The target, a DUF6270 domain-containing protein from Brachybacterium: LLVHRVIFAHRVGFVEPRQVRADLLSSVVEGARHIEFGTDEHFELWAPRAEQLRETLVSLGLFEKTLVLQVPWALVTVDGRHTPRSMGTSAAEANEAYLRYYEHLRTLGFPILELQPLGVLADPEHRWGLAPFHYTQDVYEEIVQRVLAGRDGDRG

The starting minibinder: SADAEIVIDLGRPDPDAFRFPDDAAGEPGALFPVRLRFRDADGDEWAVVLYVIREKRGRRPRPPLLSLHPDPMPEVLERSARRNPGVVADVPR

The two are predicted to dock like this:
Amino acid sequence: LLVHRVIFAHRVGFVEPRQVRADLLSSVVEGARHIEFGTDEHFELWAPRAEQLRETLVSLGLFEKTLVLQVPWALVTVDGRHTPRSMGTSAAEANEAYLRYYEHLRTLGFPILELQPLGVLADPEHRWGLAPFHYTQDVYEEIVQRVLAGRDGDRG
Amino acid sequence: SADAEIVIDLGRPDPDAFRFPDDAAGEPGALFPVRLRFRDADGDEWAVVLYVIREKRGRRPRPPLLSLHPDPMPEVLERSARRNPGVVADVPR
């Protein structure tokens, strides 16, 4: 439980879309200190665990085939409005905060599928409502298409 | 739910214990999450979720996807749920 700080960041992103992420965190870890994604402290705890993930994937023979998705938060909606903040963070702030995490994964040798910030748009009619990471359908289709095009054995 | 969780004991690693879920009902390109929970020798635990991509039957499963975004794939998860109702990692917890 002592490393739930990494779990909190991922749990927030992996919890069912209808769950309130902040409420879940407070109800699960009453006595735990929350360490915010994007801070130096979070990154210093996260980076060794990313290295452990790499080593585990290597030992399983999966590392060279594991694909990291780098999908930026959308700055604008399909109808041209600026996206709202989510979890206290704007799309521009989030995209900046993610950079060192992705760069660390790149330094560790993870293959990365990167979408560009100008290549993603938020959908105000998204089933889960408007957020900078609730994309138009064509963004999701591009991700699937590119993943399917990258078959195993592409890397030596 | 169709959550898959795999515990990785870093103090006693067993590479043969790891297996991605076998879901023959999925359509090509369907995603479902697999949670890896790490336990180190000091008793610290952390987790990461990998998204596993289903291939057509008779094809080798594709390698997992790693995403750091809190909700970068919500529509992909929803498409996976519609295509593979038993494998969506819709964890209420």

In the starting model, the binder's fourth strand paired with the backbone of target L67 and L69. Just beyond it, binder L68 sat among target W46, Y98, Y102 and L105. The binder's sheet covered the target helix bearing Q52, L53 and T56, while its helix met target H126, R127, Y140 and E141. All structures and effects here were computed, not determined by experiment. Each variant was built on the best design so far, the baseline.

Swapped into the starting design, I8H+L68Q impaired predicted binding. No reliable placement of the binder emerged. I8 had rested on target T56 and L68 in the largely aromatic pocket, so polar replacements probably cost hydrophobic packing, though neither swap was tested alone.

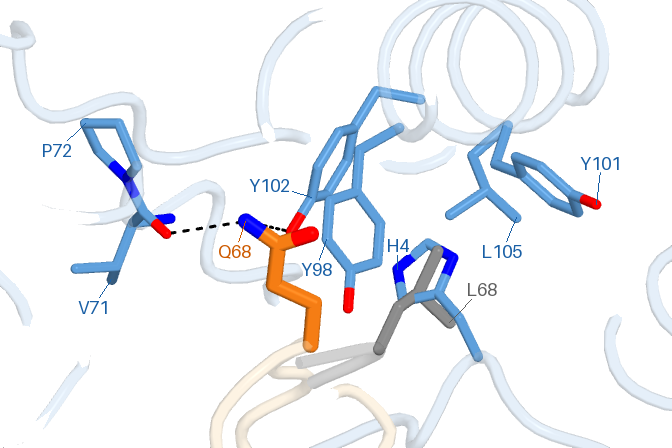
L68Q, with the old side chain gray, the new one orange and target residues, including Y98, Y101, Y102 and L105, blue. These views use one predicted model apiece and draw its polar contacts as dashes; the text follows the consensus of the predictions, so the two can differ.

The expected effect of L10Y+E75V on affinity was detrimental. Again the binding geometry was uncertain. L10 had touched target Q52, and E75 had made a hydrogen bond to target H126 that a valine side chain could not supply.

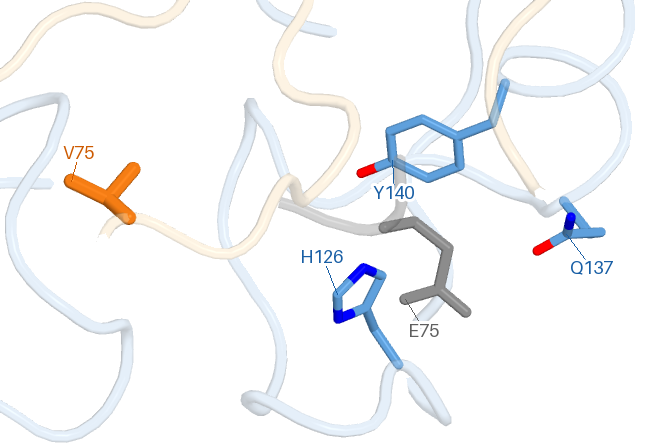
E75V, laid onto the earlier pose, beside target H126, Q137 and Y140.

The A47S+K56R+D71E variant was a keeper, predicted to bind better, and became the baseline. D71 had lain against target F133; the longer glutamate also reached target W128 and hydrogen-bonded to target H134. Binder V91 picked up target W128 too. With S47 only grazing the target and R56 making no lasting contact, E71 seemed the likeliest contributor, though it was not isolated.

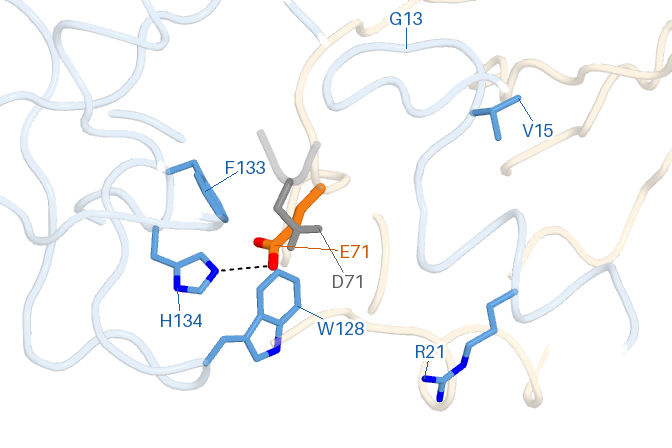
D71E with target W128, F133 and H134.

In the binder, P15A+V49E+P70Q weakened modelled binding. The complex had no dependable pose. P15 and V49 had been marginal contacts, whereas P70 had packed against target W73, M87 and F133, a nonpolar patch that may have suited proline's ring better than an amide.

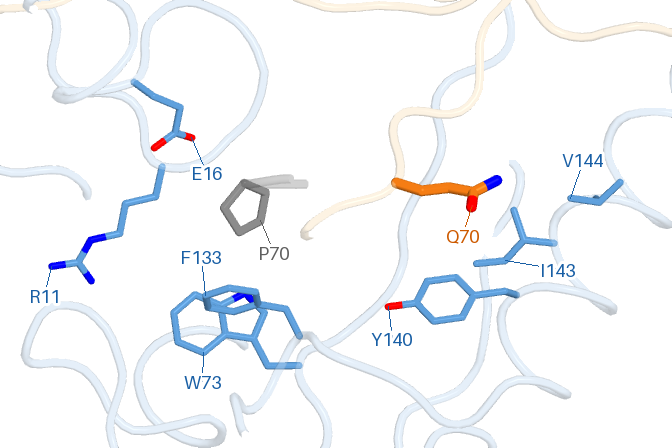
P70Q, superposed on the earlier pose, near target R11, W73 and F133.

The P63M+R79T variant was predicted to bind far more strongly than the baseline, and replaced it. R79 had held no steady contact there, but threonine hydrogen-bonded to target Q137 and tucked against target Y140, E141 and V144, suggesting that a short side chain fitted this helix face. Position 63 traded target K65 for G150, and the binder shifted, bringing its L68 against target Y101. Either swap, or both, could have driven the gain.

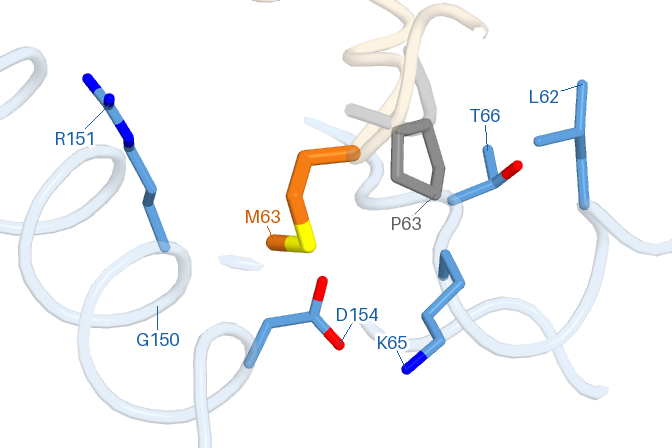
P63M with target K65, G150 and R151.

After E55G+P64V+E78K, the modelled interface was less stable. V64 kept the strand pairing and added a backbone bond to target K65 as the binder moved, and E55 had only brushed target R151. The clearest loss was the salt bridge from E78 to target R127, which a positively charged lysine could not make.

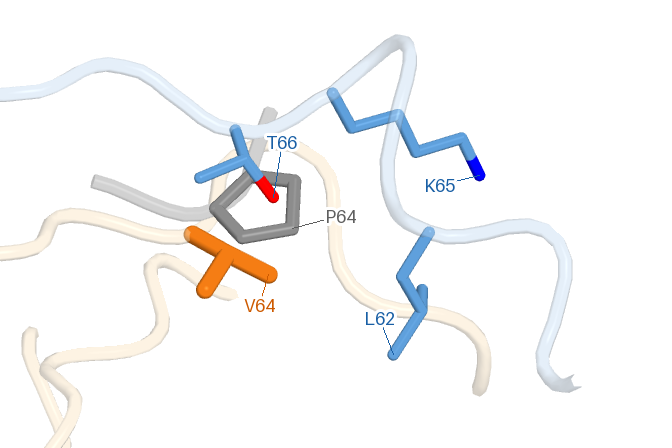
P64V beside target L62, K65 and T66.

Swapped into the baseline, F18M+V48E+P72G severely impaired predicted binding. Position 18 lost target L62, position 48 lost target F14, and position 72 lost target Y135. E48 also left a carboxylate against target L53, probably a poor match for that hydrophobic surface.

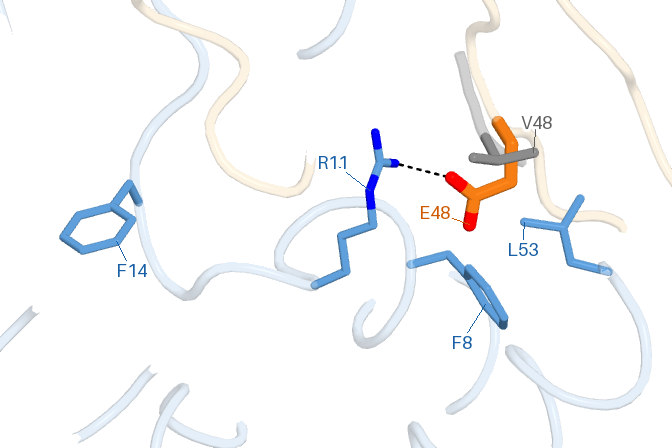
V48E with target F8, R11, F14 and L53.

The computed effect of W46F+H69D+R83D on affinity was strongly detrimental. Binder W46 had spanned target F14, V15, R49, Q52 and L53; the smaller phenylalanine kept only R49 and Q52 and lost the hydrogen bond to the latter. R83D removed a salt bridge to target E141 and packing on target V144 and Q145. D69 merely skimmed target Y98, where histidine had packed. Any of these losses could have mattered.

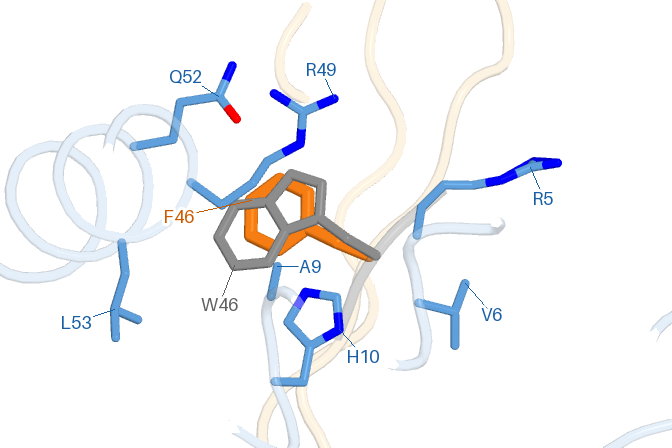
Binder W46F beside target R49, Q52 and L53.

The D40N+L68G variant was one to drop, predicted to bind far worse. Position 40 had no steady contact before or after. Glycine gave up all of L68's packing against target Y98, Y101, Y102 and L105, and the binder shifted, so the vacated pocket was the likely cause.

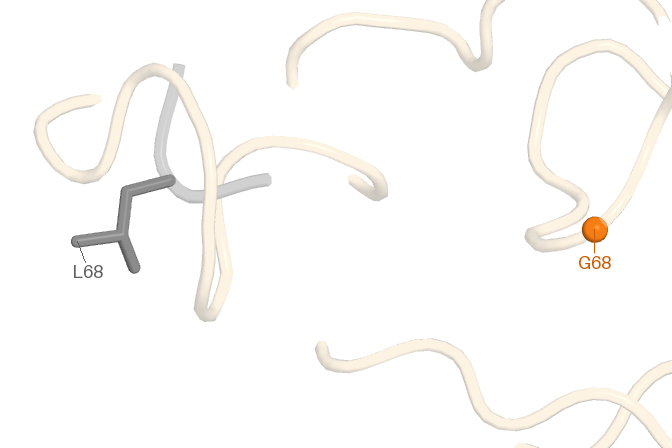
L68G, with the old binder laid onto the new pose.

In the binder, E5D+P64A left predicted binding about as it was, and was not carried forward. Position 5 stayed off the interface. Alanine preserved the packing on target L62 and T66 and the backbone bond to target L67, suggesting that the strand did not depend on proline's ring.

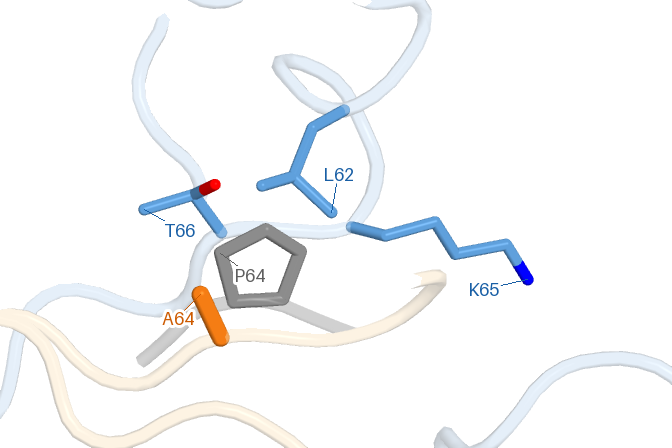
P64A with target L62, K65 and T66.

The P64I+H69D+E75D variant was expected to bind more strongly and became the baseline. I64 lay against target L62 and T66 and added a backbone bond to target K65. D69 gained a hydrogen bond to target W73, while D75 gained one to target Y140 and kept its links to target H126 and R127. The credit could not be divided. H69D had also appeared in a much weaker variant, a reminder that a group's result says little about each member.

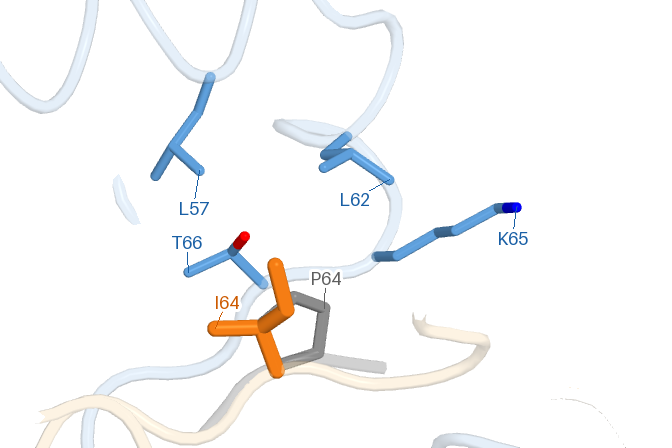
P64I with target L57, L62, K65 and T66.

The interface after L68I+E71Y+P72K was computed to be less stable. The new side chains did not explain this, since each kept its partners and added others: I68 reached target V12, Y71 target W73 and M87, and K72 target L69 and V71. Losses elsewhere, including the salt bridge from binder R35 to target E16, may have counted.

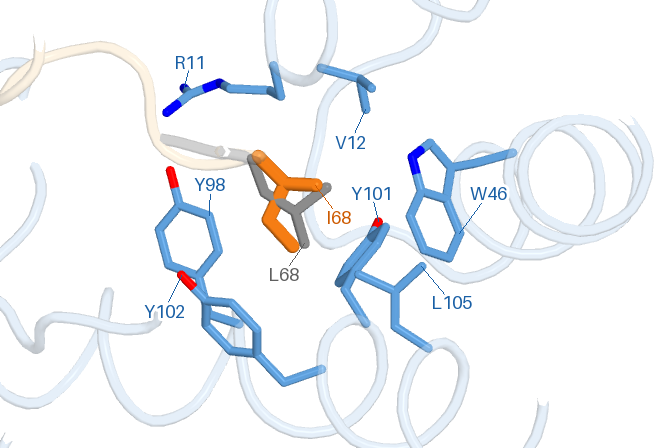
L68I among target V12, W46, Y98, Y101, Y102 and L105.

Introduced into the baseline, E5L+I8L+E45Y sharply reduced predicted binding. L5 made no lasting contact, L8 grazed target T56 much as isoleucine had, and Y45 only brushed target F14. The binder moved and its V48 lost target F14, but the contacts hardly accounted for so large a drop.

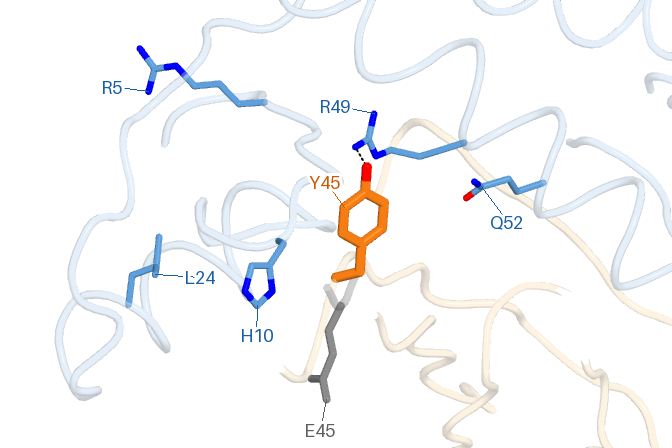
E45Y near target R5, H10, R49 and Q52.

The expected effect of E71V+D75E+V76W on affinity was very unfavorable. D75 had bonded to target H126, R127 and Y140, whereas E75 only leaned on target W128. Position 76 moved from target I143 to Y140, and position 71 stayed on target F133. Glutamate at 75 had made polar contacts in earlier baselines, so the bulky tryptophan may have displaced the helix.

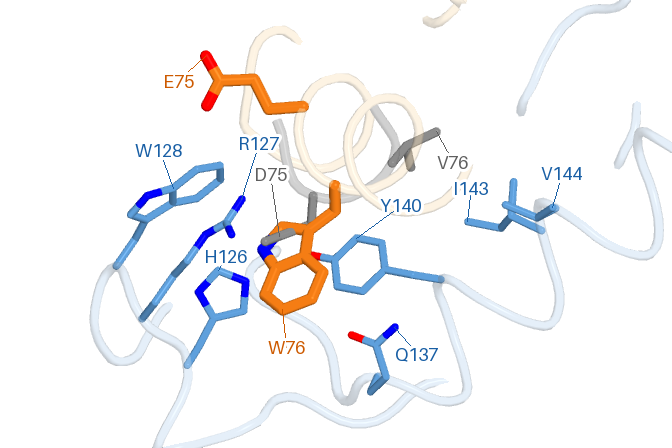
V76W+D75E with target H126, R127, W128, Y140 and I143.

The R35E+P61V+L65I variant was dropped, with worse predicted binding. Reversing the charge at 35 removed the salt bridge to target E16, and I65 kept target L67 and V147 but lost target L69. V61 added a backbone bond to target K65 in the shifted pose, apparently too little to compensate.

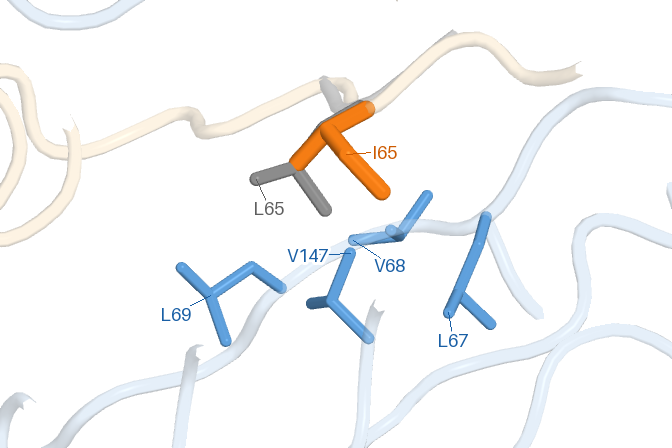
L65I beside target L67, V68, L69 and V147.

In the binder, V48A+V49T+R60K weakened modelled binding. V48 had covered target G13, F14 and L53; alanine, perhaps too small for that patch, touched only target L1 as the pose changed. The salt bridge from binder R35 to target E16 went too. T49 remained peripheral, and K60 kept its bond to the backbone of target L60.

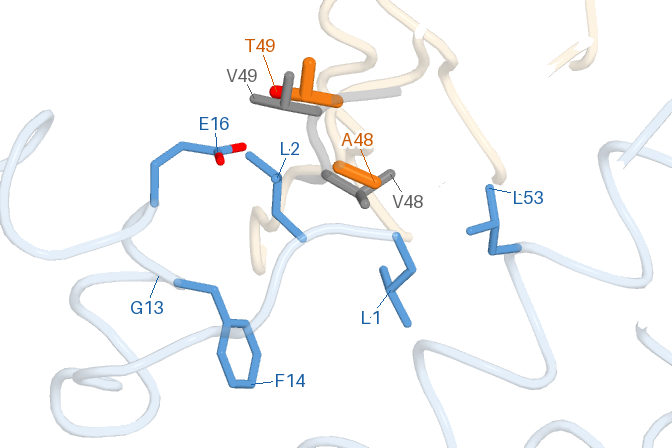
V48A+V49T with target L1, G13, F14 and L53.

The M63P+D69H+D75E variant was predicted to bind far more weakly than the baseline. Each swap restored a starting residue. P63 lost target L67, H69 traded target W73 and Y98 for Y135, and E75 lost the hydrogen bond to target Y140. This supported M63, D69 and D75 as a set, without ranking them.

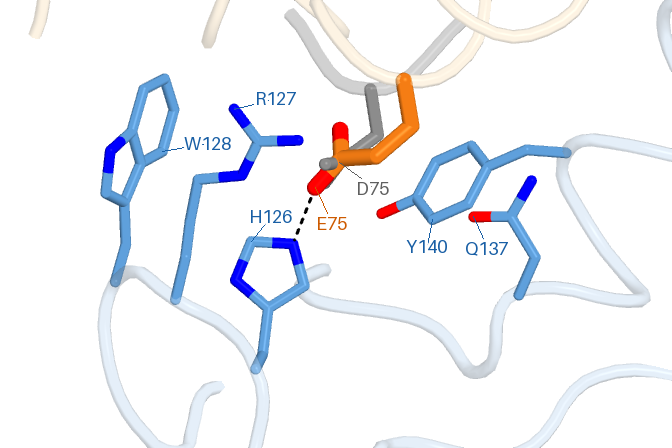
D75E with target H126, R127 and Y140.

After I64A+L66F+P72S, the modelled interface was much less stable. The strand's backbone bonds survived, but A64 lost target L62, F66 lost target V68, and S72 only skimmed target Y135. Alanine at 64 had been tolerated on an earlier baseline, which cast more suspicion on the larger ring at 66 or the loss of proline at 72.

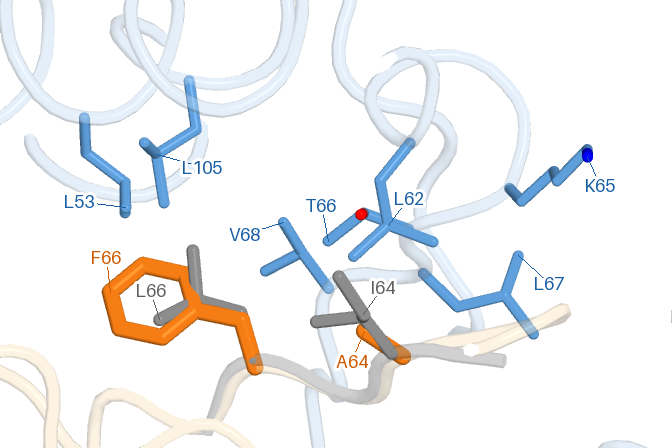
L66F+I64A with target L53, L62, V68 and L105.

The best design overall carried A47S+K56R+P63M+P64I+H69D+D71E+E75D+R79T. Its interface was modelled with confidence, and it was predicted to bind far better than the start.

Its sequence: SADAEIVIDLGRPDPDAFRFPDDAAGEPGALFPVRLRFRDADGDEWSVVLYVIRERRGRRPRMILLSLDPEPMPDVLETSARRNPGVVADVPR

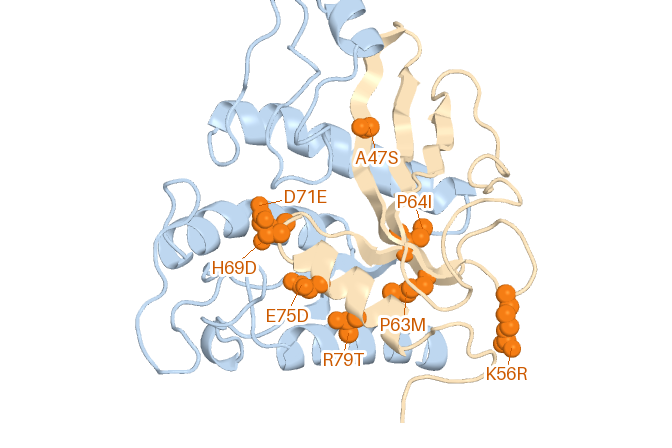
The final complex, with the target pale blue, the binder pale orange and side chains that differ from the start as orange spheres.

The predictions favored a binder strand paired with the backbone of target K65, L67 and L69 and lined with hydrophobic side chains: M63, I64, L65 and L66, with some latitude at 64. Next came a leucine at 68, filling the pocket of target W46, Y98, Y101, Y102 and L105. On the sheet, they favored binder W46 and V48 over target F14, Q52 and L53, and binder R35 opposite target E16. On the helix side, they favored short polar residues, with D69 bonding to target W73, D75 to target H126, R127 and Y140, and T79 to target Q137. Complementary charges flanked these, binder E78 facing target R127 and binder R83 facing target E141.

Because swaps came in groups, these preferences were inferences. The variants predicted to be weaker included those that emptied the aromatic pocket or made its occupant polar, shrank or charged the sheet's hydrophobic contacts, reversed salt-bridging charges, replaced binder P72, or put large rings at binder positions 66 or 76.